The starting design was a 74-residue minibinder that laid two helices and their connecting loop against an archaeal YbhB/YbcL family Raf kinase inhibitor-like protein, at a site made mostly of loops.

Target sequence: MANPIVEIDFTVFPKRHTCVGEDVSPEIRISRLESPYCALILSDPGAPGGEFAHWLIWNIKKPDRIPENIPKTPEVSSPFAALQGTNDFGKIGYNGPCPPKGSAHEYYFNLYGLDAPLQCAPGATLAELKQAMKGHEKEYSGTAVATFRRE

Starting design: ASPEDRRQEERQNEDFDYFQQALENAGTRRAKIKILQRYIAQAEEEAKRASGYVRGVIEANLAILRAMLYALLQ

Modelled complex:
Amino acid sequence: MANPIVEIDFTVFPKRHTCVGEDVSPEIRISRLESPYCALILSDPGAPGGEFAHWLIWNIKKPDRIPENIPKTPEVSSPFAALQGTNDFGKIGYNGPCPPKGSAHEYYFNLYGLDAPLQCAPGATLAELKQAMKGHEKEYSGTAVATFRRE
Amino acid sequence: ASPEDRRQEERQNEDFDYFQQALENAGTRRAKIKILQRYIAQAEEEAKRASGYVRGVIEANLAILRAMLYALLQ
């Protein structure tokens, strides 16, 4: 049985998807997802103080891709229905890499297959989303990783 | 300070810079409080395991962080 696959088009974040550019979400391609729903978490697990969430999006109905520039709203209706959480900057939706100048960090895209839509209110934090996922996550993609060094 | 002490000080400075950048990008007062609390907790745990020069660096950073948190909680 194969796990789902998450693919991104880069190993180093383009400026467009970071705080030094437009700070919009990148395109994510998804294959081999068998679960009816999914969640995607972008985070920096090596951040001081523990895992730092950059993007929380869930209850996406079996997608084969997430297009770039998902609206920064707690409820997404286009291009598909989904909910988004409050990232660790305290903002809804995606905020990309923004390390201090001269440092480099690794950012992990993790996709989880869900057996049902989560009972998790829009605007939930990483901790609240992880709690809601317990007992519902049935598949895990492994990680897609990209780096960013801020000049 | 030993070469190892200086390497650990550099790591502490990098962590502090990360924290300051996260605070600058925080969208709400509540987010700033949470960011401060997370780094204070980590720094407190690191101070327990550190001694000598490195502990002094961590404690100096903690004093700054605690003052910032106190100001935000008013």

On binder helix 1, Tyr18 hydrogen-bonded to target Asp44 and nestled among Ala47, Pro48, Pro100 and His105, while binder Gln21 hydrogen-bonded to target Arg150. In the binder loop, Gly27 met the backbone of target Phe89. On helix 2, Arg38 formed a salt bridge with target Asp88, and binder Ile35 rested on target Phe52.

All structures and outcomes were computed rather than measured, with each effect obtained by comparing how predicted interfaces scored. Every design was made from, and judged against, the best one so far, called the template.

The first design combined p.Asp17Gly and p.Gly27Asn, and predicted binding was greatly reduced. Binder Asp17 had leaned on target Pro100, and Gly27 had shared a backbone hydrogen bond with target Phe89; the variant could not be placed reliably. Glycine can loosen a helix, and asparagine may have crowded the loop, but neither edit was tested alone.

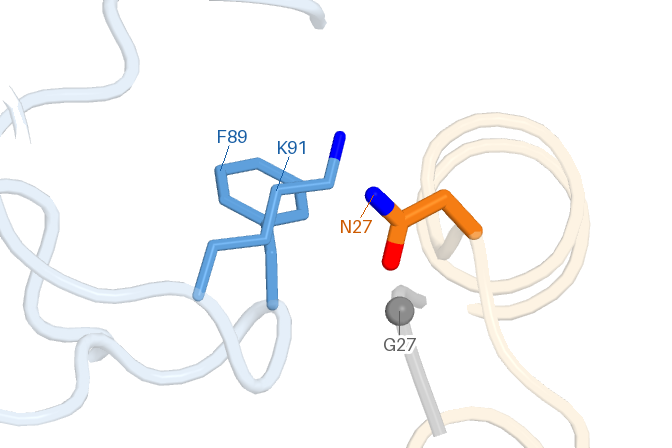
The p.Gly27Asn edit near target Phe89 and Lys91, with the old side chain in gray, the new one in orange and target residues in blue. The close-ups each come from a single predicted structure, whose polar contacts are dashed; some don't hold up in repeat predictions, and the text doesn't count them.

With p.Gln21Lys and p.Arg38Ala, the modelled interaction got much weaker, and no dependable complex emerged. Lysine put a positive charge where Gln21 had bonded to target Arg150. Alanine could reproduce neither the salt bridge of Arg38 nor its hydrogen bonds to the backbone of target Gly50 and Glu51. Either change could have been responsible.

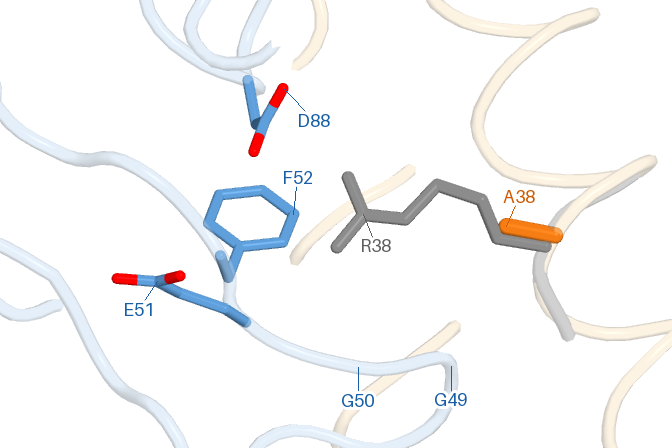
The p.Arg38Ala edit, overlaid on the earlier pose, with target Gly50, Glu51, Phe52 and Asp88.

On its own, p.Ala31Leu was predicted to diminish binding sharply. Ala31, on binder helix 2, had only grazed target Phe89 and Gly90, and the leucine variant had no clear placement. The position probably lacked room for a larger side chain.

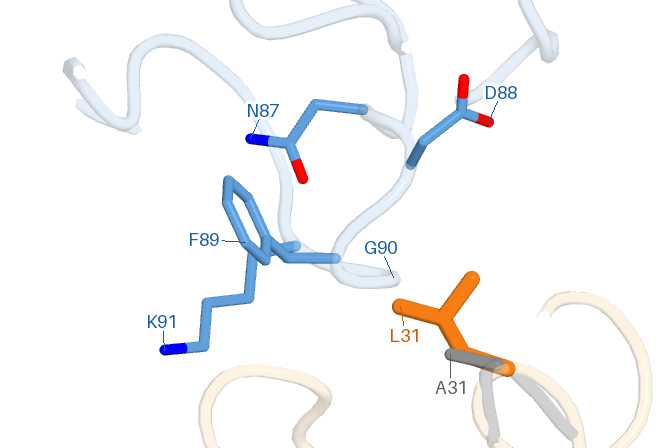
The p.Ala31Leu edit, superimposed on the earlier pose, near target Asp88, Phe89 and Gly90.

The next design paired p.Gln12Leu with p.Arg49Thr, and predicted binding was improved. Neither position, on helix 1 and helix 2 respectively, made lasting contact with the target before or after. Binder Phe19 newly settled against target Pro48, but the contacts did not clearly explain the gain. Both edits were carried forward in the new template.

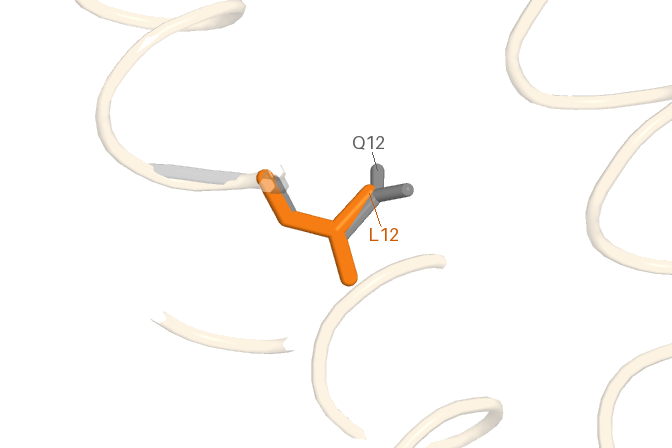
The p.Gln12Leu edit, with no target residue close enough to be drawn.

After p.Arg38Tyr, the modelled interaction got far weaker. The arginine had bonded to target Asp88 and the backbone of Gly50 and Glu51, whereas the tyrosine variant found no convincing position. A rigid, uncharged ring was presumably a poor substitute for a flexible, positively charged hydrogen-bond donor.

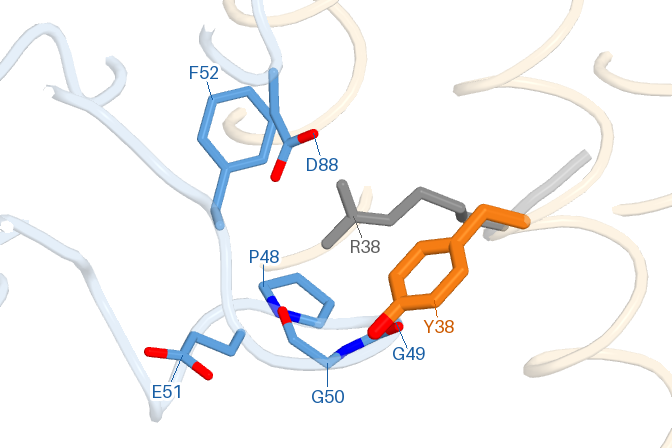
The p.Arg38Tyr edit, laid onto the earlier pose, with target Gly50, Glu51, Phe52 and Asp88.

At the same position, p.Arg38Asn reduced predicted binding. Asparagine lay against target Gly49 but made neither the salt bridge nor the backbone hydrogen bonds, and binder Phe19 left target Pro48. Polarity apparently was not enough without the reach and charge of arginine.

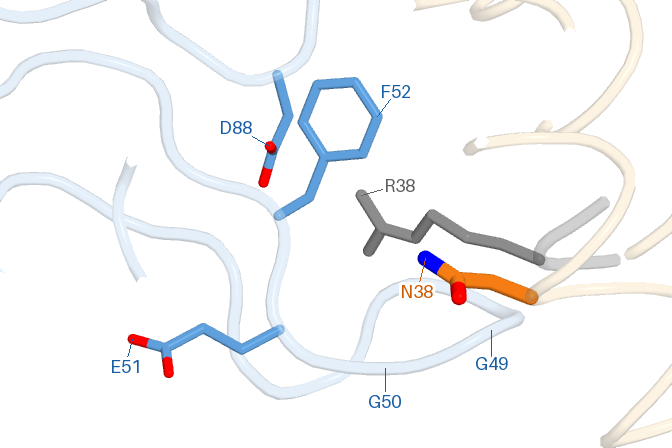
The p.Arg38Asn edit beside target Gly49, Gly50, Glu51 and Asp88.

The edit p.Ile35Leu was predicted to diminish binding greatly. In this template Ile35 had only brushed target Phe52 and Asp88; leucine made fuller contact with Phe52, while binder Phe19 lost target Pro48. The contacts did not account for so large a drop, although the different branching may have shifted how helix 2 sat.

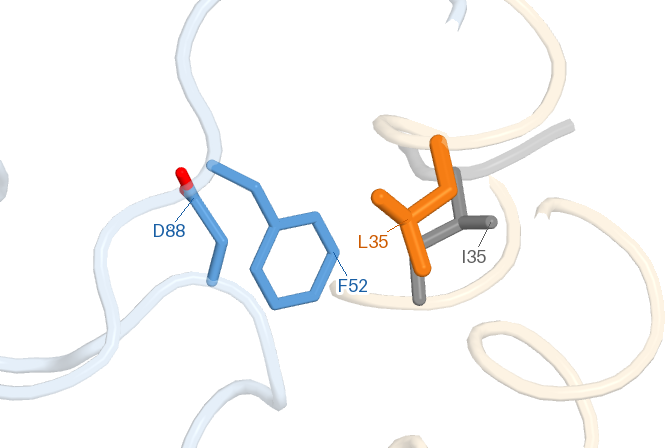
The p.Ile35Leu edit with target Phe52 and Asp88.

With p.Asp15Tyr, predicted binding was much reduced. Asp15 on helix 1 had rested against target Pro48, and the variant's placement was uncertain. Aromatic rings often stack well on proline, but here the small size or negative charge of aspartate seemed to matter more.

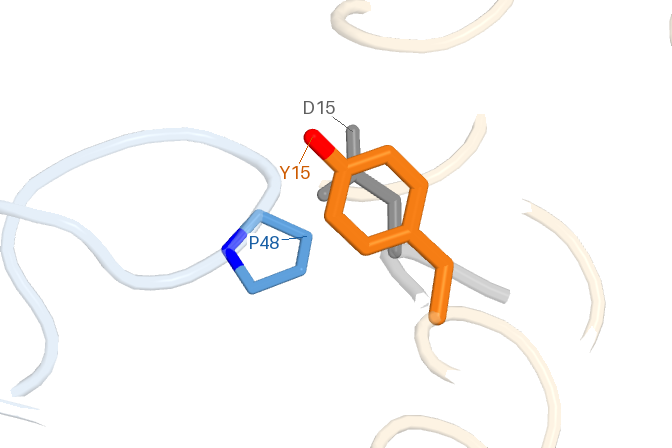
The p.Asp15Tyr edit next to target Pro48.

Another design carried p.Arg38Leu, and its modelled interaction got much weaker. No trustworthy bound arrangement was obtained. Leucine had no polar group to offer target Asp88 or the backbone of Gly50 and Glu51, which probably explained the loss.

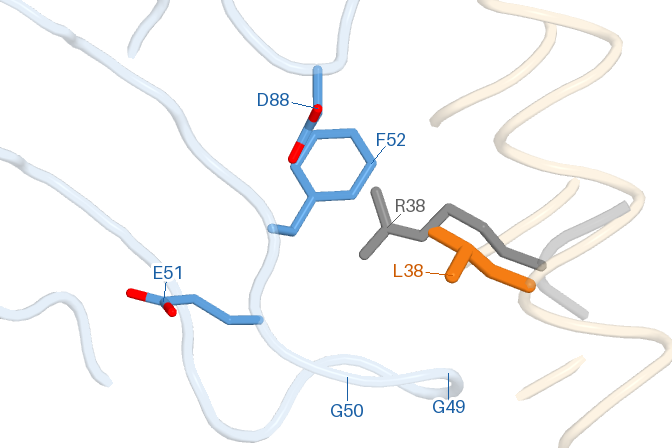
The p.Arg38Leu edit with target Gly50, Glu51, Phe52 and Asp88.

Predicted binding was essentially unchanged by p.Lys34Gln. Lys34 on helix 2 had skimmed target Thr125, and glutamine made no consistent contact, while binder Arg38 gained contact with target Gly49, including a hydrogen bond to its backbone. The lysine's charge appeared to contribute little, and the template stayed as it was.

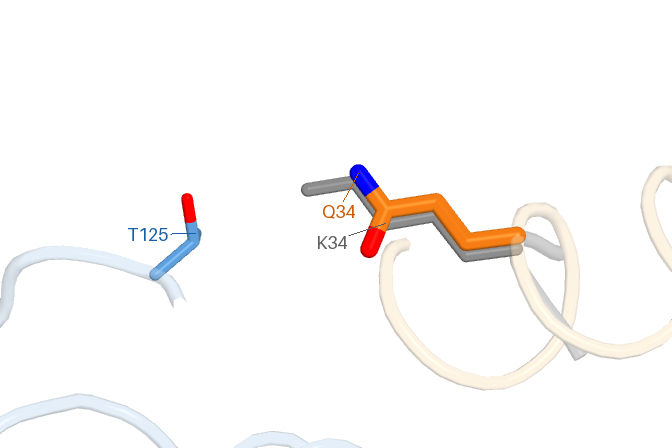
The p.Lys34Gln edit near target Thr125.

The edit p.Phe19Val was predicted to boost binding greatly. Phe19 on helix 1 had pressed against target Pro48, whereas valine hardly reached it, and binder Gln42 also lost its contact with that proline. The smaller side chain may have let the helices sit more comfortably against the target loop, although the contacts alone did not show this. This design became the template.

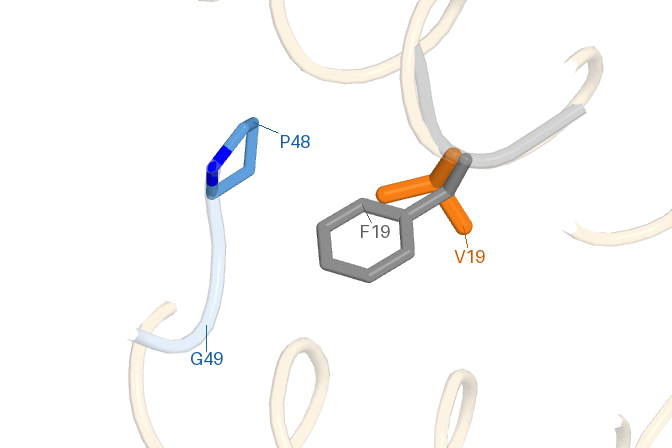
The p.Phe19Val edit beside target Pro48 and Gly49.

When p.Ala26Ile was combined with p.Arg38Val, predicted binding was severely reduced, and the complex could not be modelled with confidence. Ala26 in the binder loop had lightly touched target Phe89 and Lys91; in this template, Arg38 had lain along target Gly49 and paired with Asp88. Added bulk in the loop and the missing charge were both plausible causes.

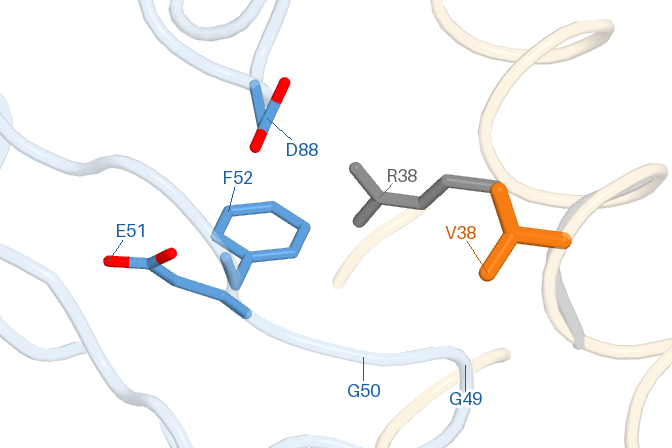
The p.Arg38Val edit, overlaid on the earlier pose, with target Gly49, Phe52 and Asp88.

Together, p.Tyr18Phe and p.Ile35Ala made the modelled interaction far weaker, leaving no reliable binding mode. Phenylalanine lacked the hydroxyl with which Tyr18 could bond to target Asp44, and alanine removed most of the side chain that had covered target Phe52. Their contributions could not be separated.

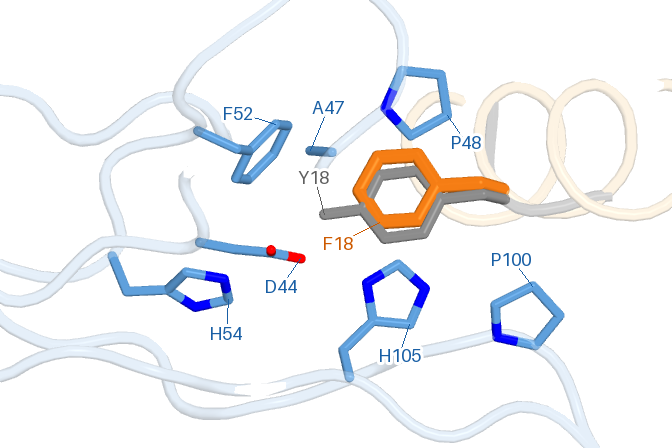
The p.Tyr18Phe edit among target Asp44, Ala47, Pro48, Pro100 and His105.

A design with p.Asp15Gly and p.Gln42Tyr was predicted to diminish binding. Glycine kept only a marginal contact with target Pro48. On helix 2, tyrosine lay across target Pro48 and Gly49 but lost the hydrogen bond that Gln42 had made to the Gly49 backbone. Target Phe52 also exchanged its contact with binder Ile35 for one with Tyr18. The new packing apparently did not make up for what was lost.

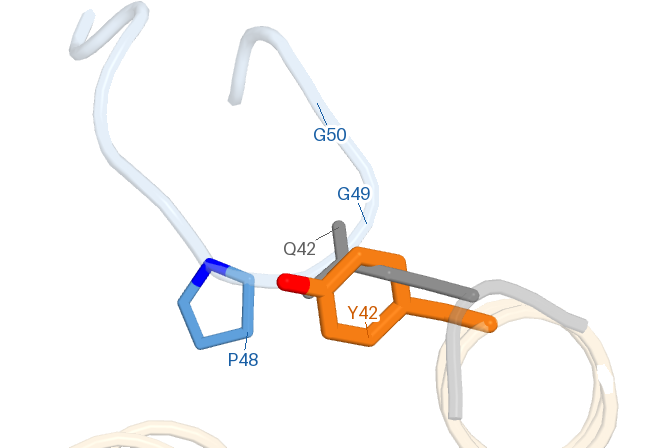
The p.Gln42Tyr edit with target Pro48, Gly49 and Gly50.

Pairing p.Tyr18Phe with p.Arg38Pro greatly reduced predicted binding. Phenylalanine kept the ring's neighbours and added target Phe52, but the hydrogen bond to Asp44 was gone. Proline still met target Gly49 but had no salt bridge, and binder Gln42 no longer lay against that glycine. The lost polar bonds were likely causes, as was distortion of helix 2 by proline.

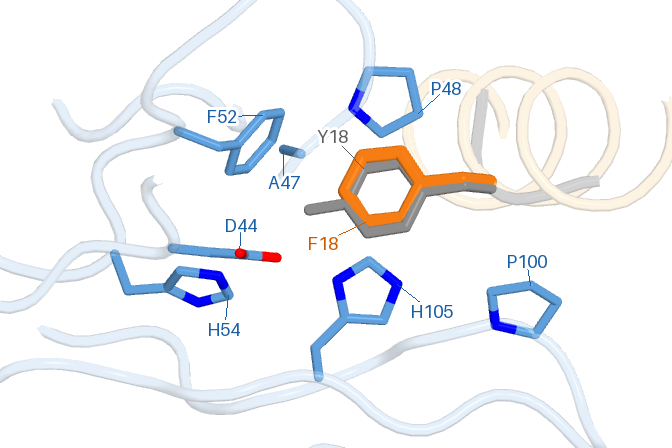
The p.Tyr18Phe edit with target Asp44, Pro48, Phe52, Pro100 and His105.

With p.Ala26Val and p.Lys34His, the modelled interaction got much weaker. The original residues had made only glancing contacts, Ala26 with target Phe89 and Lys91, and Lys34 with target Thr125; the variant had no well-defined position. Since glutamine had been tolerated at position 34, the loop edit was the likelier cause, though histidine could not be excluded.

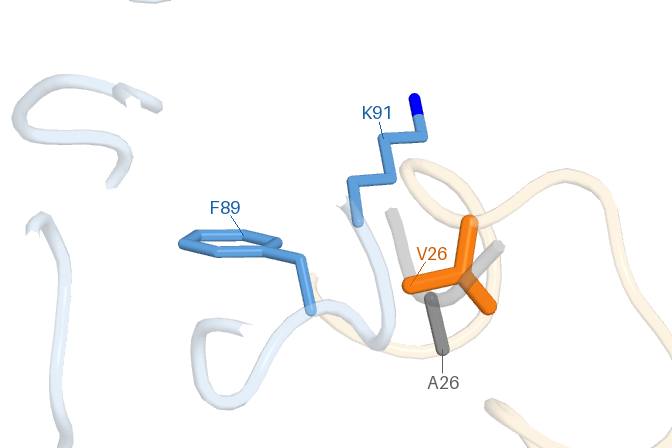
The p.Ala26Val edit near target Phe89 and Lys91.

The single edit p.Asp15Val was predicted to diminish binding strongly. Valine rested on target Pro48 just as aspartate had, so the contacts did not explain the result. Taken with the other replacements at this position, it suggested that aspartate supplied something beyond packing.

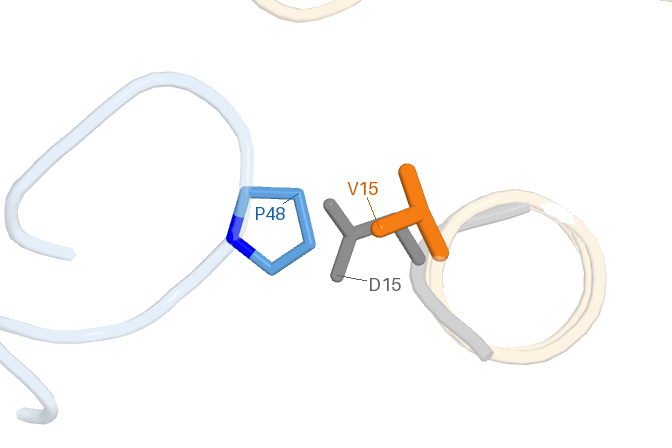
The p.Asp15Val edit beside target Pro48.

Following p.Gln21Phe, predicted binding was reduced. Gln21 had touched target Pro100 and hydrogen-bonded to Arg150. The ring instead lay against target Cys98 and Arg150, and binder Asn25 lost its contact with Cys98. The target arginine seemed better served by a hydrogen-bond acceptor than by an aromatic face.

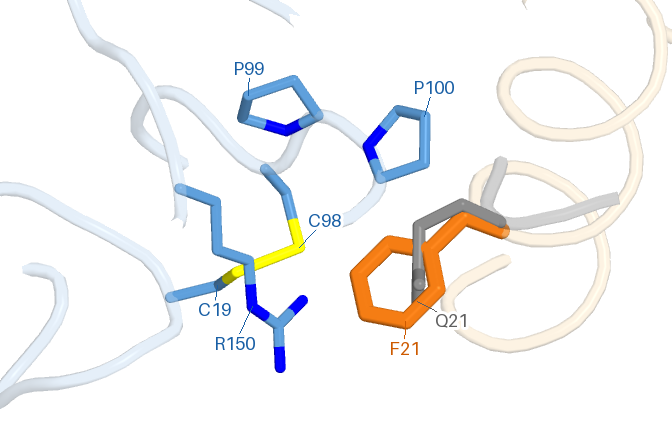
The p.Gln21Phe edit with target Cys98, Pro99, Pro100 and Arg150.

In the binder loop, p.Ala26Gln made the modelled interaction far weaker. Alanine had just reached target Phe89 and Lys91, and the glutamine variant could not be seated with any certainty. As designs with isoleucine or valine here had fared similarly, size was a likelier problem than polarity.

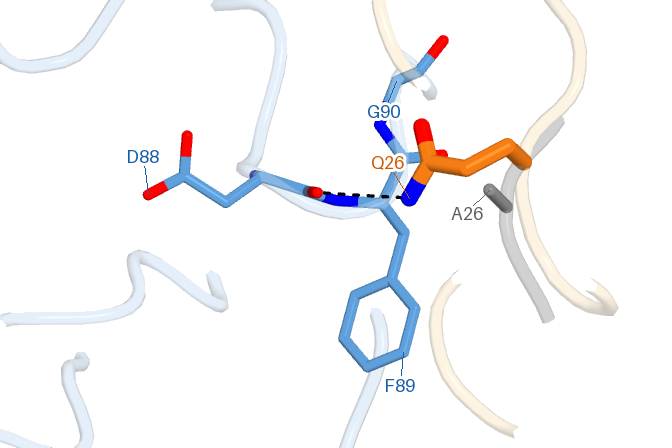
The p.Ala26Gln edit near target Asp88, Phe89 and Gly90.

The best design of the series carried p.Gln12Leu, p.Phe19Val and p.Arg49Thr. Its predicted binding was greatly improved over the start, and its interface was modelled with confidence.

Final design: ASPEDRRQEERLNEDFDYVQQALENAGTRRAKIKILQRYIAQAEEEAKTASGYVRGVIEANLAILRAMLYALLQ

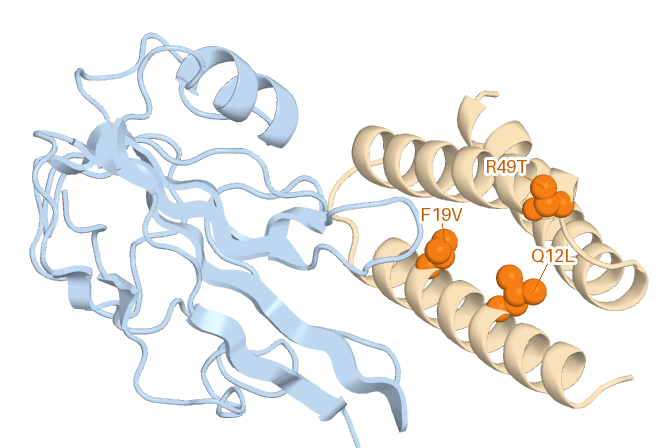
The whole final complex, with the target in pale blue, the binder in pale orange and the side chains that differ from the start as orange spheres.

Overall, the predictions favored a binder that combined a few polar anchors with close packing against the target's loops. On helix 1, these anchors were Tyr18, bonded to target Asp44 with its ring among Ala47, Pro48, Pro100 and His105, and Gln21, bonded to target Arg150. On helix 2 they were Arg38, long and positive enough to pair with target Asp88, and Gln42, bonded to the backbone of target Gly49. The evidence was firmest for Arg38, since Tyr18 and Gln42 were only edited alongside other positions. Around them, binder Asp15 and Tyr39 met target Pro48, Asp17 met target Pro100, Ala22 and Ile35 covered target Phe52, and Asn25 and Gly27 hydrogen-bonded to target Lys91 and Phe89 respectively.

The predictions also favored small residues at binder positions 26 and 31, and probably 27, along with aspartate at 15, valine over phenylalanine at 19 and isoleucine over leucine at 35. They argued against adding bulk near target Phe89, replacing Arg38, or trading a hydrogen bond for extra nonpolar contact.